# Side-chain substitutions in a minibinder against a Deinococcus Nudix hydrolase domain protein

The target is a Nudix hydrolase domain-containing protein from Deinococcus, and the sequence here may cover just one domain of it. The site consists of a β-strand available for backbone pairing, the loop leading into it, and a neighboring helix.

Target sequence: MGDSIFCVRAVILCLRDGHLLVNAEQGVNFLYLPGGAIKSGEATPESAAREWTEETGLPAGPLRLAGVVENFFPHSGRQWHEIGFYYRMAAPPELPPTPFTVNDNPNVTCLWLPLAEVRKRRVVPLPVRDLLEGPGGSVRHIVNRA

Starting minibinder, 74 residues: MIKYHLKFSPEVTEELREKVREILNSKDGDDADIVHAKLHKLLPGYYVVFVWEEDTSVIVSIYPFDKLGEKFLN

Co-folded model of the target and the binder:
């Protein structure tokens, strides 16, 4: 186990009309993105699609790798070293345009955050703000030490 | 023009593989969102995962749900 927890995550940057889908959790002072840890044998886009479907009940749309973030942060008394693969995806039309809950979890509200607000709000990890705009085709690699 | 690179798990029959190719090679093939939706409808019980490579290529991976596929039914 050592002093830190190592994990790989696949994360979806779900976009609709200049808005990013984010999760707001009761008792948490930051916003975060849909996604989760990979399983052994899973490529990160496979994990992203599986996690998305488990969380929303909908198939993931076409994915485009926007970046890889190495994220070093403290959480729950532990140090984390997380390697996150961030995929842009257009929002499926079935998603509500207003805030909604998923997986019958009343503590987490999914909401549409205007892209201009992402830099003003604490959407973690913070480098995500650099993965949302700019010309297509480039994959960013970012190291974030929180 | 989008180029699709197909990866099928062994469970996908040759008949289904041909239907997938037909959809990807159709007029709709210039719109990845349209063909993705059509493939998802063609292949209940399968993940259909599209990943862009650059602006003109998409890797398409098709493989079955886990054995608890009922948790993904409506």
């Amino acid at each position: 186990m050592g002093d830190s927890i190592f994990c790989v995550r696949a994360v979806i940057l779900c976009l609709r009309d200049g808005h990013l889908l984010v999760n707001a959790e009761q008792g948490v002072n930051f916003l975060y993105l849909p996604g989760g840890a990979i399983k052994s044998g899973e490529a990160t886009p496979e994990s992203a699609a599986r996690e998305w479907t488990e969380e929303t009940g909908l198939p993931a749309g076409p994915l485009r790798l926007a970046g890889v973030v190495e994220n070093f942060f403290p959480h729950s008394g532990r140090q984390w070293h997380e390697i996150g693969f961030y995929y842009r995806m257009a929002a499926p039309p079935e998603l509500p345009p207003t805030p909604f809950t998923v997986n019958d979890n009343p503590n987490v509200t999914c909401l549409w955050l205007p892209l201009a607000e992402v830099r003003k709000r604490r959407v973690v990890p913070l480098p995500v703000r650099d993965l949302l705009e700019g010309p297509g085709g480039s994959v960013r690699h970012i190291v974030n030490r929180a | 023009m989008i180029k699709y690179h197909l990866k099928f798990s062994p469970e996908v029959t040759e008949e289904l593989r041909e239907k997938v190719r037909e959809i990807l090679n159709s007029k709709d093939g210039d719109d990845a969102d349209i063909v993705h939706a059509k493939l998802h409808k063609l292949l209940p019980g399968y993940y259909v995962v599209f990943v862009w490579e650059e602006d003109t290529s998409v890797i398409v991976s098709i493989y079955p749900f886990d054995k608890l596929g009922e948790k993904f039914l409506n």

Every structure here is a prediction, and every binding outcome is inferred from those models without any measurement.

In the starting model, the binder's second strand pairs with the target strand, with binder F50 and W52 making backbone hydrogen bonds to target L63. Binder D55 forms a salt bridge with target R64. On the binder's second helix, H36 and H40 cover the target loop from P59 to P62. Binder Y47, V49, V51 and Y63 meet the target helix at P45, E46 and R50.

Each mutant is built on and compared with the reference, meaning the best design so far, which is initially the starting sequence.

## D33I

Binder D33, on the second helix, only grazes target P62. Against the reference, D33I likely loses on predicted binding, so aspartate stays. The isoleucine makes no lasting contact with the target. It may be placing a hydrophobic, β-branched side chain on a helix surface where nothing buries it.

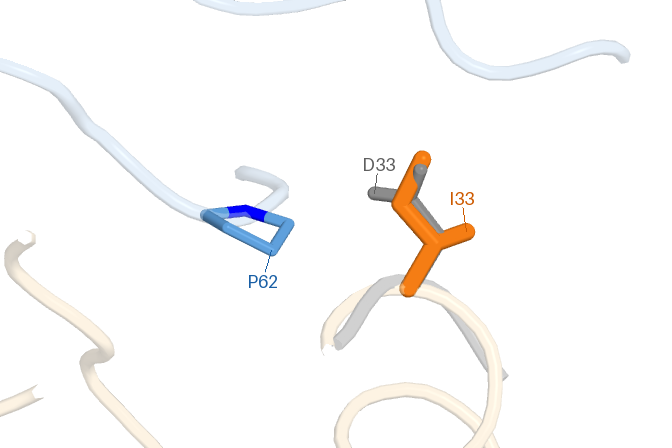
D33I near target P62, with the old side chain in gray, the new one in orange and the target in blue. These views use one predicted model apiece and draw its polar contacts as dashes; the text counts only contacts that most of the models share.

## F50V

Binder F50, on the pairing strand, rests against target P62 while its backbone bonds to target L63. Taken on its own, F50V appears to strongly disfavor binding in the model, and it is dropped. The mutant cannot be placed reliably on the target. Valine generally suits strands, so the likelier problem is losing the broad aromatic face, a good partner for a proline ring.

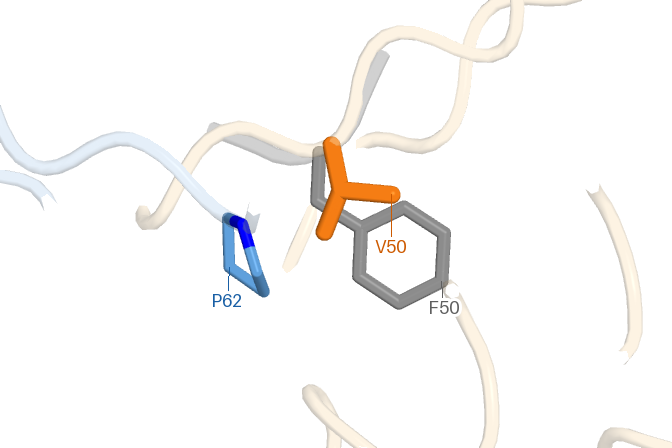
F50V beside target P62.

## W52K+K71E

Binder W52 pairs with the backbone of target L63 and lies against target R64, while binder K71, on the third helix, has no consistent contact. Adding W52K+K71E should make predicted binding much weaker, so neither is kept. No dependable complex emerges. Replacing an indole with a positive charge beside an arginine is a plausible cause, but its effect cannot be separated from that of K71E.

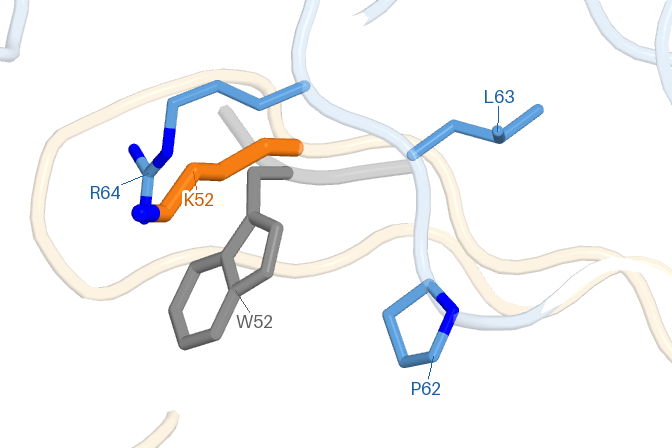
W52K overlaid on the reference pose, with target P62, L63 and R64.

## A32K+E54R

Binder A32, on the second helix, brushes target P62, and binder E54, at the end of the pairing strand, makes a backbone hydrogen bond to target R64. Checked in silico, A32K+E54R looks like a major downgrade, and the reference stands. The binding mode becomes uncertain. Both substitutions add bulk and positive charge near a target segment that carries R64, so either or both could be responsible.

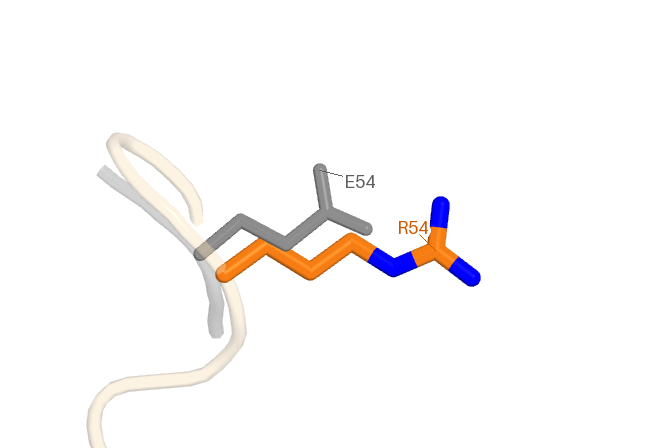
E54R overlaid on the reference pose, with no target residue near enough to draw.

## H36N

Binder H36, on the second helix, hydrogen bonds to the backbone of target A60 and sits against target G61 and P62. Against the reference, H36N likely wins on predicted binding, and this mutant becomes the new reference.

Asparagine keeps the contacts with target G61 and P62 but lacks the hydrogen bond. Elsewhere, binder V49 now reaches target A49, and binder W52 reaches target P62. One reading is that a smaller polar residue lets the binder settle more snugly around the loop, which outweighs the lost bond.

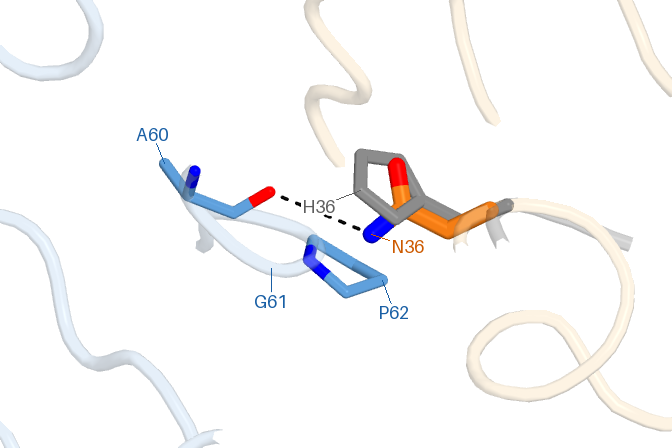
H36N against target A60, G61 and P62.

## V51R

Binder V51, on the pairing strand, contacts P45 in the target helix. Taken alone, V51R appears to heavily disfavor modelled binding, so valine is retained. The prediction gives no trustworthy placement. A long, charged side chain probably cannot fit or stay solvated where a compact nonpolar one meets the proline.

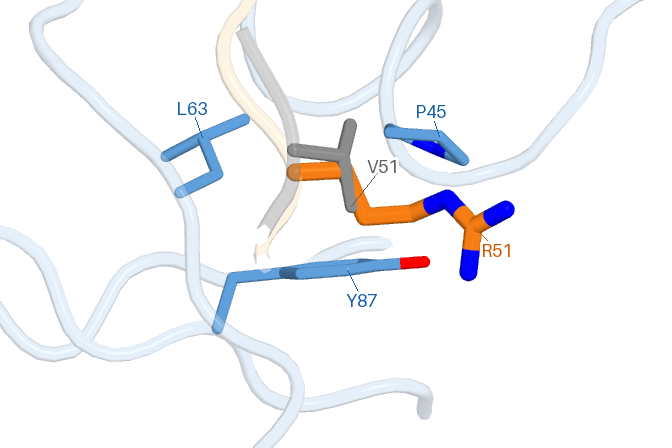
V51R with target P45, L63 and Y87.

## D33K+F50Y

Binder D33 lies at the fringe of target P62, while binder F50 leans on that proline and pairs with target L63. Adding D33K+F50Y is expected to make binding much weaker, and both are discarded. There is no reliable complex to inspect. The tyrosine hydroxyl might be buried without a partner, or the charge reversal might be unfavorable, and this mutant cannot distinguish the two.

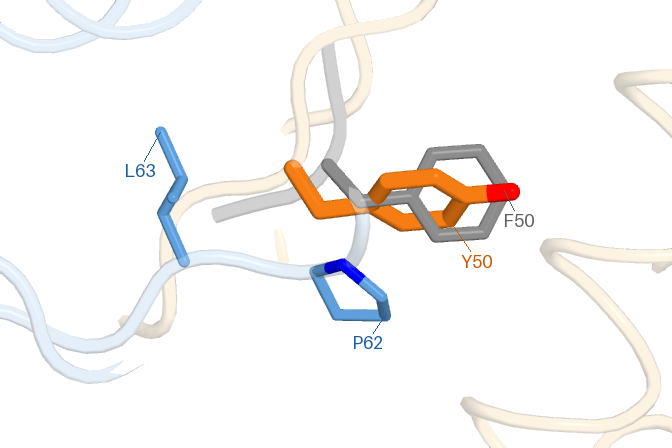
F50Y next to target P62 and L63.

## D33E+E54T

In the current reference, binder D33 makes only glancing contact with target P62, as does binder E54 with target R64. Checked computationally, D33E+E54T looks like an upgrade, so both join H36N in the reference.

Binder E33 now rests properly against target P62, while binder T54 still only skims target R64. Glutamate offers more reach and better helix propensity than aspartate, and threonine is well suited to a strand. Either could help, so the credit belongs to the pair.

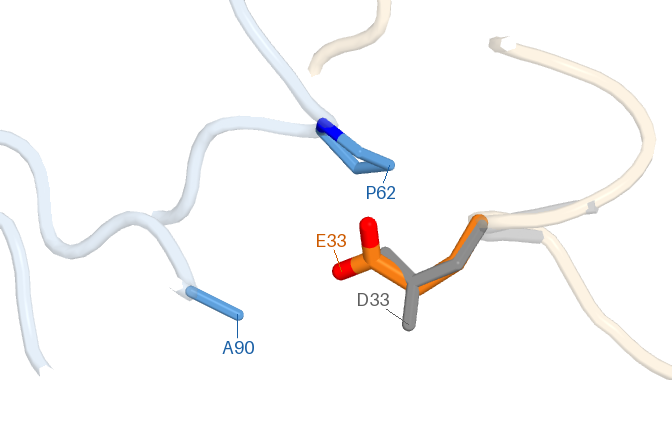
D33E with target P62 and A90.

## W52P

Binder W52 here touches target P62 and R64 and pairs with the backbone of target L63. Against the reference, W52P likely loses by a wide margin on predicted binding, and it is not carried forward. The model finds no convincing docked arrangement. Proline removes the aromatic surface, has no backbone NH to donate and tends to distort strands, all of which could undermine the pairing.

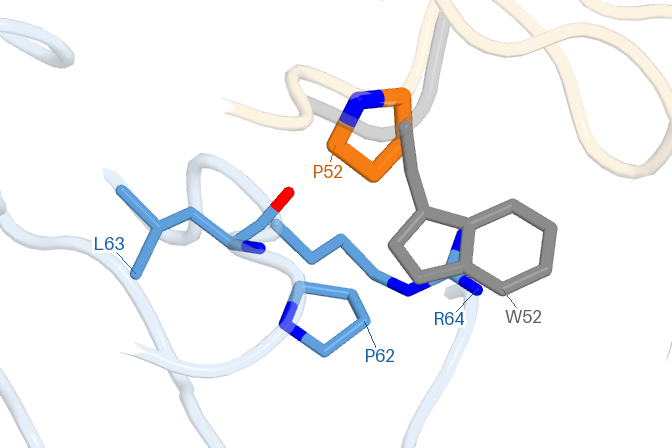
W52P superimposed on the reference pose, with target P62, L63 and R64.

## P10K

Binder P10 sits in a loop and has no persistent contact with the target. Taken on its own, P10K appears binding-neutral in the prediction, so the reference keeps proline. Lysine does not engage the target either, which is consistent with a tolerant position outside the interface.

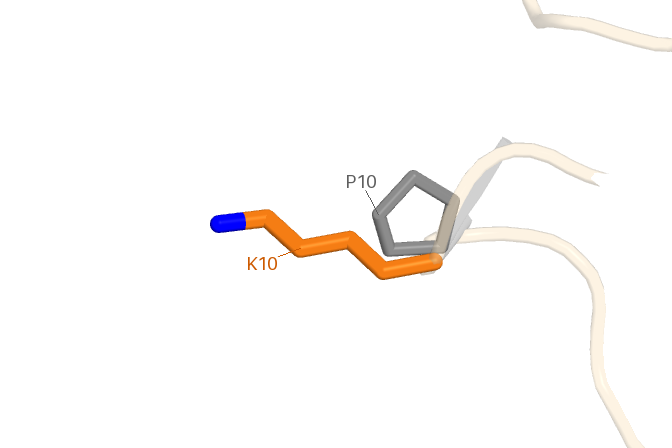
P10K, with no target residue close enough to show.

## W52D

Binder W52 contributes its backbone pairing with target L63 and its contacts with target P62 and R64. Adding W52D should make computed binding far weaker, and tryptophan stays. The mutant has no well-defined position on the target. An acid beside an arginine might seem attractive, but a short carboxylate probably cannot replace the large flat surface that an indole offers.

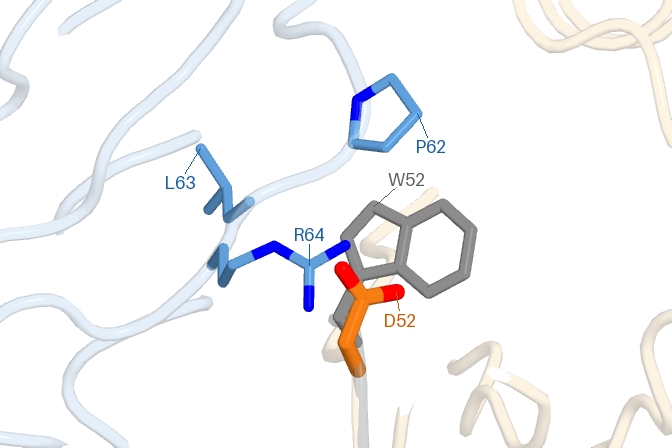
W52D laid over the reference pose, with target P62, L63 and R64.

## V35A

Binder V35 is on the second helix and makes no stable target contact. Checked in silico, V35A looks like a binder upgrade, and it enters the reference alongside D33E, H36N and E54T.

Alanine also stays off the target, so the contacts do not explain the gain. It favors helices more than valine does, and it might stabilize or subtly reposition the helix carrying binder E33 and N36.

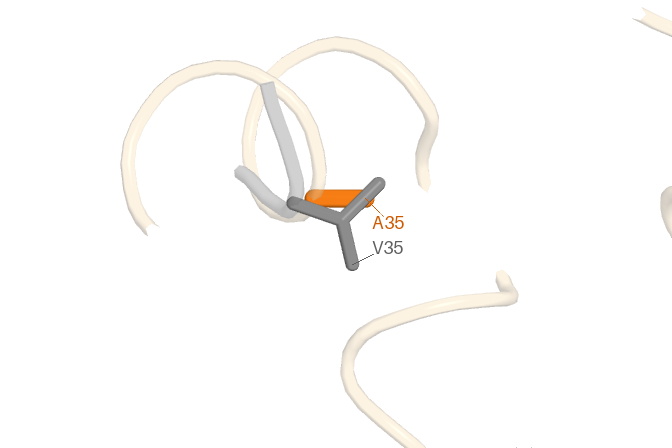
V35A, with no target residue within drawing distance.

## N36L+W52K

Binder N36 covers target G61 and P62, and binder W52 pairs with target L63 while lying along target R64. Against the reference, N36L+W52K likely loses heavily on predicted binding, so neither is adopted. No credible pose is obtained. Both mutants containing W52K behave this way, which casts suspicion on the lysine, although neither tests it alone.

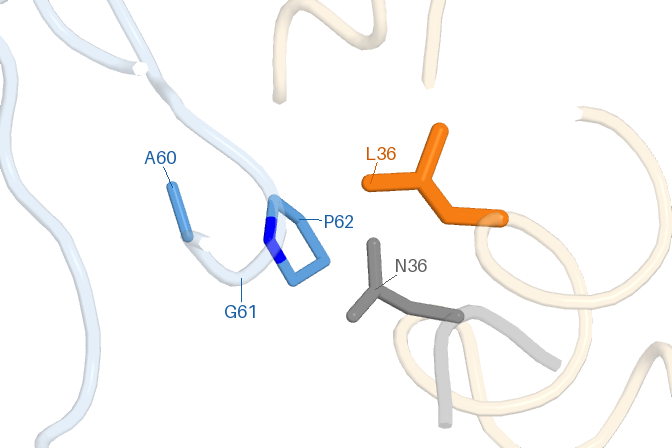
N36L beside target A60, G61 and P62.

## N36L+T54M

Binder N36 sits against target G61 and P62, while binder T54 just reaches target R64. Taken as a pair, N36L+T54M appears to strongly disfavor modelled binding, leaving the reference unchanged.

Leucine contacts the same loop residues, and methionine makes a backbone hydrogen bond to target R64, so the contacts offer no clear explanation. Leucine may be a poor match for the polar backbone of the target loop, but T54M could also contribute.

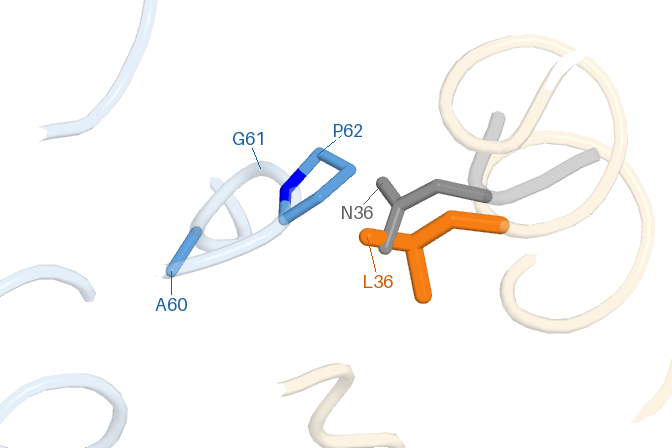
N36L, from N36L+T54M, with target A60, G61 and P62.

## W52D in the V35A background

With V35A in the reference, binder W52 still pairs with target L63 and rests on target R64. Adding W52D here should make predicted binding much weaker, and it is rejected again.

This time the aspartate retains both interactions in the model, while binder F72, on the third helix, loses its contact with target K39. The result suggests that backbone pairing is not enough, and that the size and aromatic character of the side chain matter.

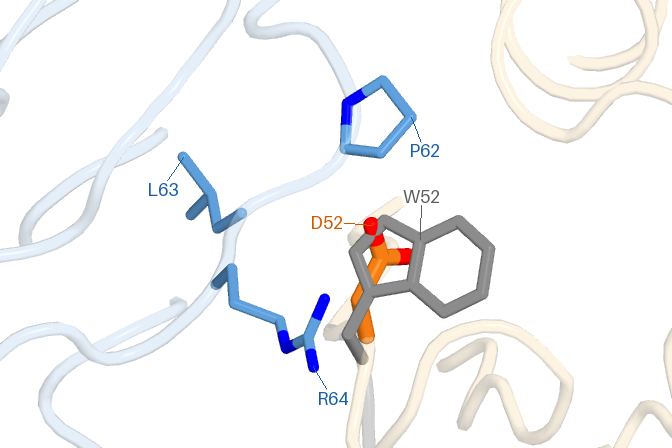
W52D with target P62, L63 and R64.

## A32L+V49I

Binder A32 lightly touches target P62, and binder V49, on the pairing strand, sits against target P45 and A49. Checked by computation, A32L+V49I looks like a large downgrade, and both are left out.

Leucine now presses on target P62, and isoleucine adds target E46 to the contacts valine made. These added contacts do not account for the loss. Extra bulk at either position may strain an already close fit.

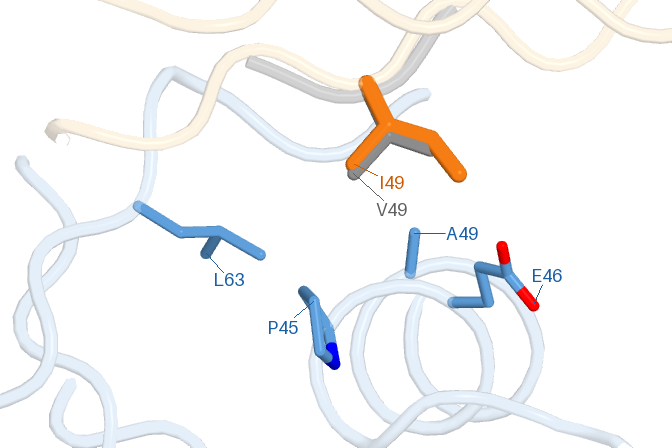
V49I among target P45, E46, A49 and L63.

## D33E+V35A+H36N+E54T

The best design overall carries these four substitutions. It is predicted to bind far better than the start, and its interface is modelled with confidence.

Final sequence: MIKYHLKFSPEVTEELREKVREILNSKDGDDAEIANAKLHKLLPGYYVVFVWETDTSVIVSIYPFDKLGEKFLN

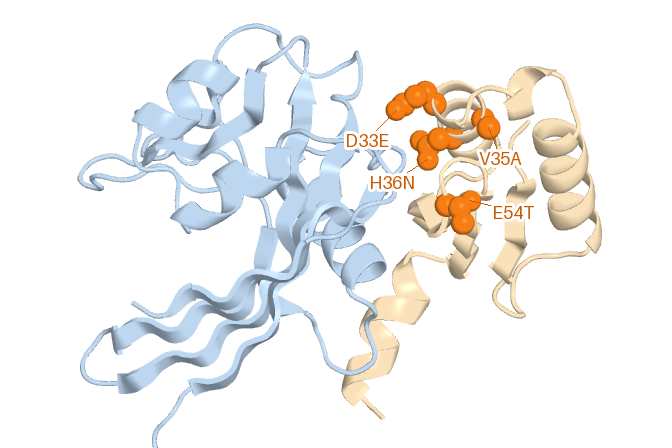
The final complex, with the target in pale blue, the binder in pale orange and the side chains that differ from the start as orange spheres.

## What this target wants from a binder

The predictions favor a binder strand that pairs with target L63 and carries aromatic side chains, with binder F50 on target P62 and binder W52 along target R64. Compact nonpolar residues at binder V49 and V51 suit the surface around target P45.

Over the target's G61 and P62, the favored helix has a small polar residue at binder position 36 and glutamate at 33, the latter tested only together with threonine at 54. Alanine is preferred to valine at binder position 35 despite making no steady contact.

The final model also has binder D55 in a salt bridge with target R64, binder H40 on target P59, binder Y47 and L68 on target R50, and binder Y63 on target E46. Binder K71 and F72 reach target G41 and K39, respectively. None of these binder positions is varied alone, so their individual importance is unknown.

The predictions argue most clearly against shrinking binder F50 to valine, putting proline or aspartate at 52, or putting arginine at 51, and less strongly against isoleucine at 33. Double mutants also suggest caution with larger residues at binder positions 32 and 49, leucine at 36, and added positive charge near target P62 and R64.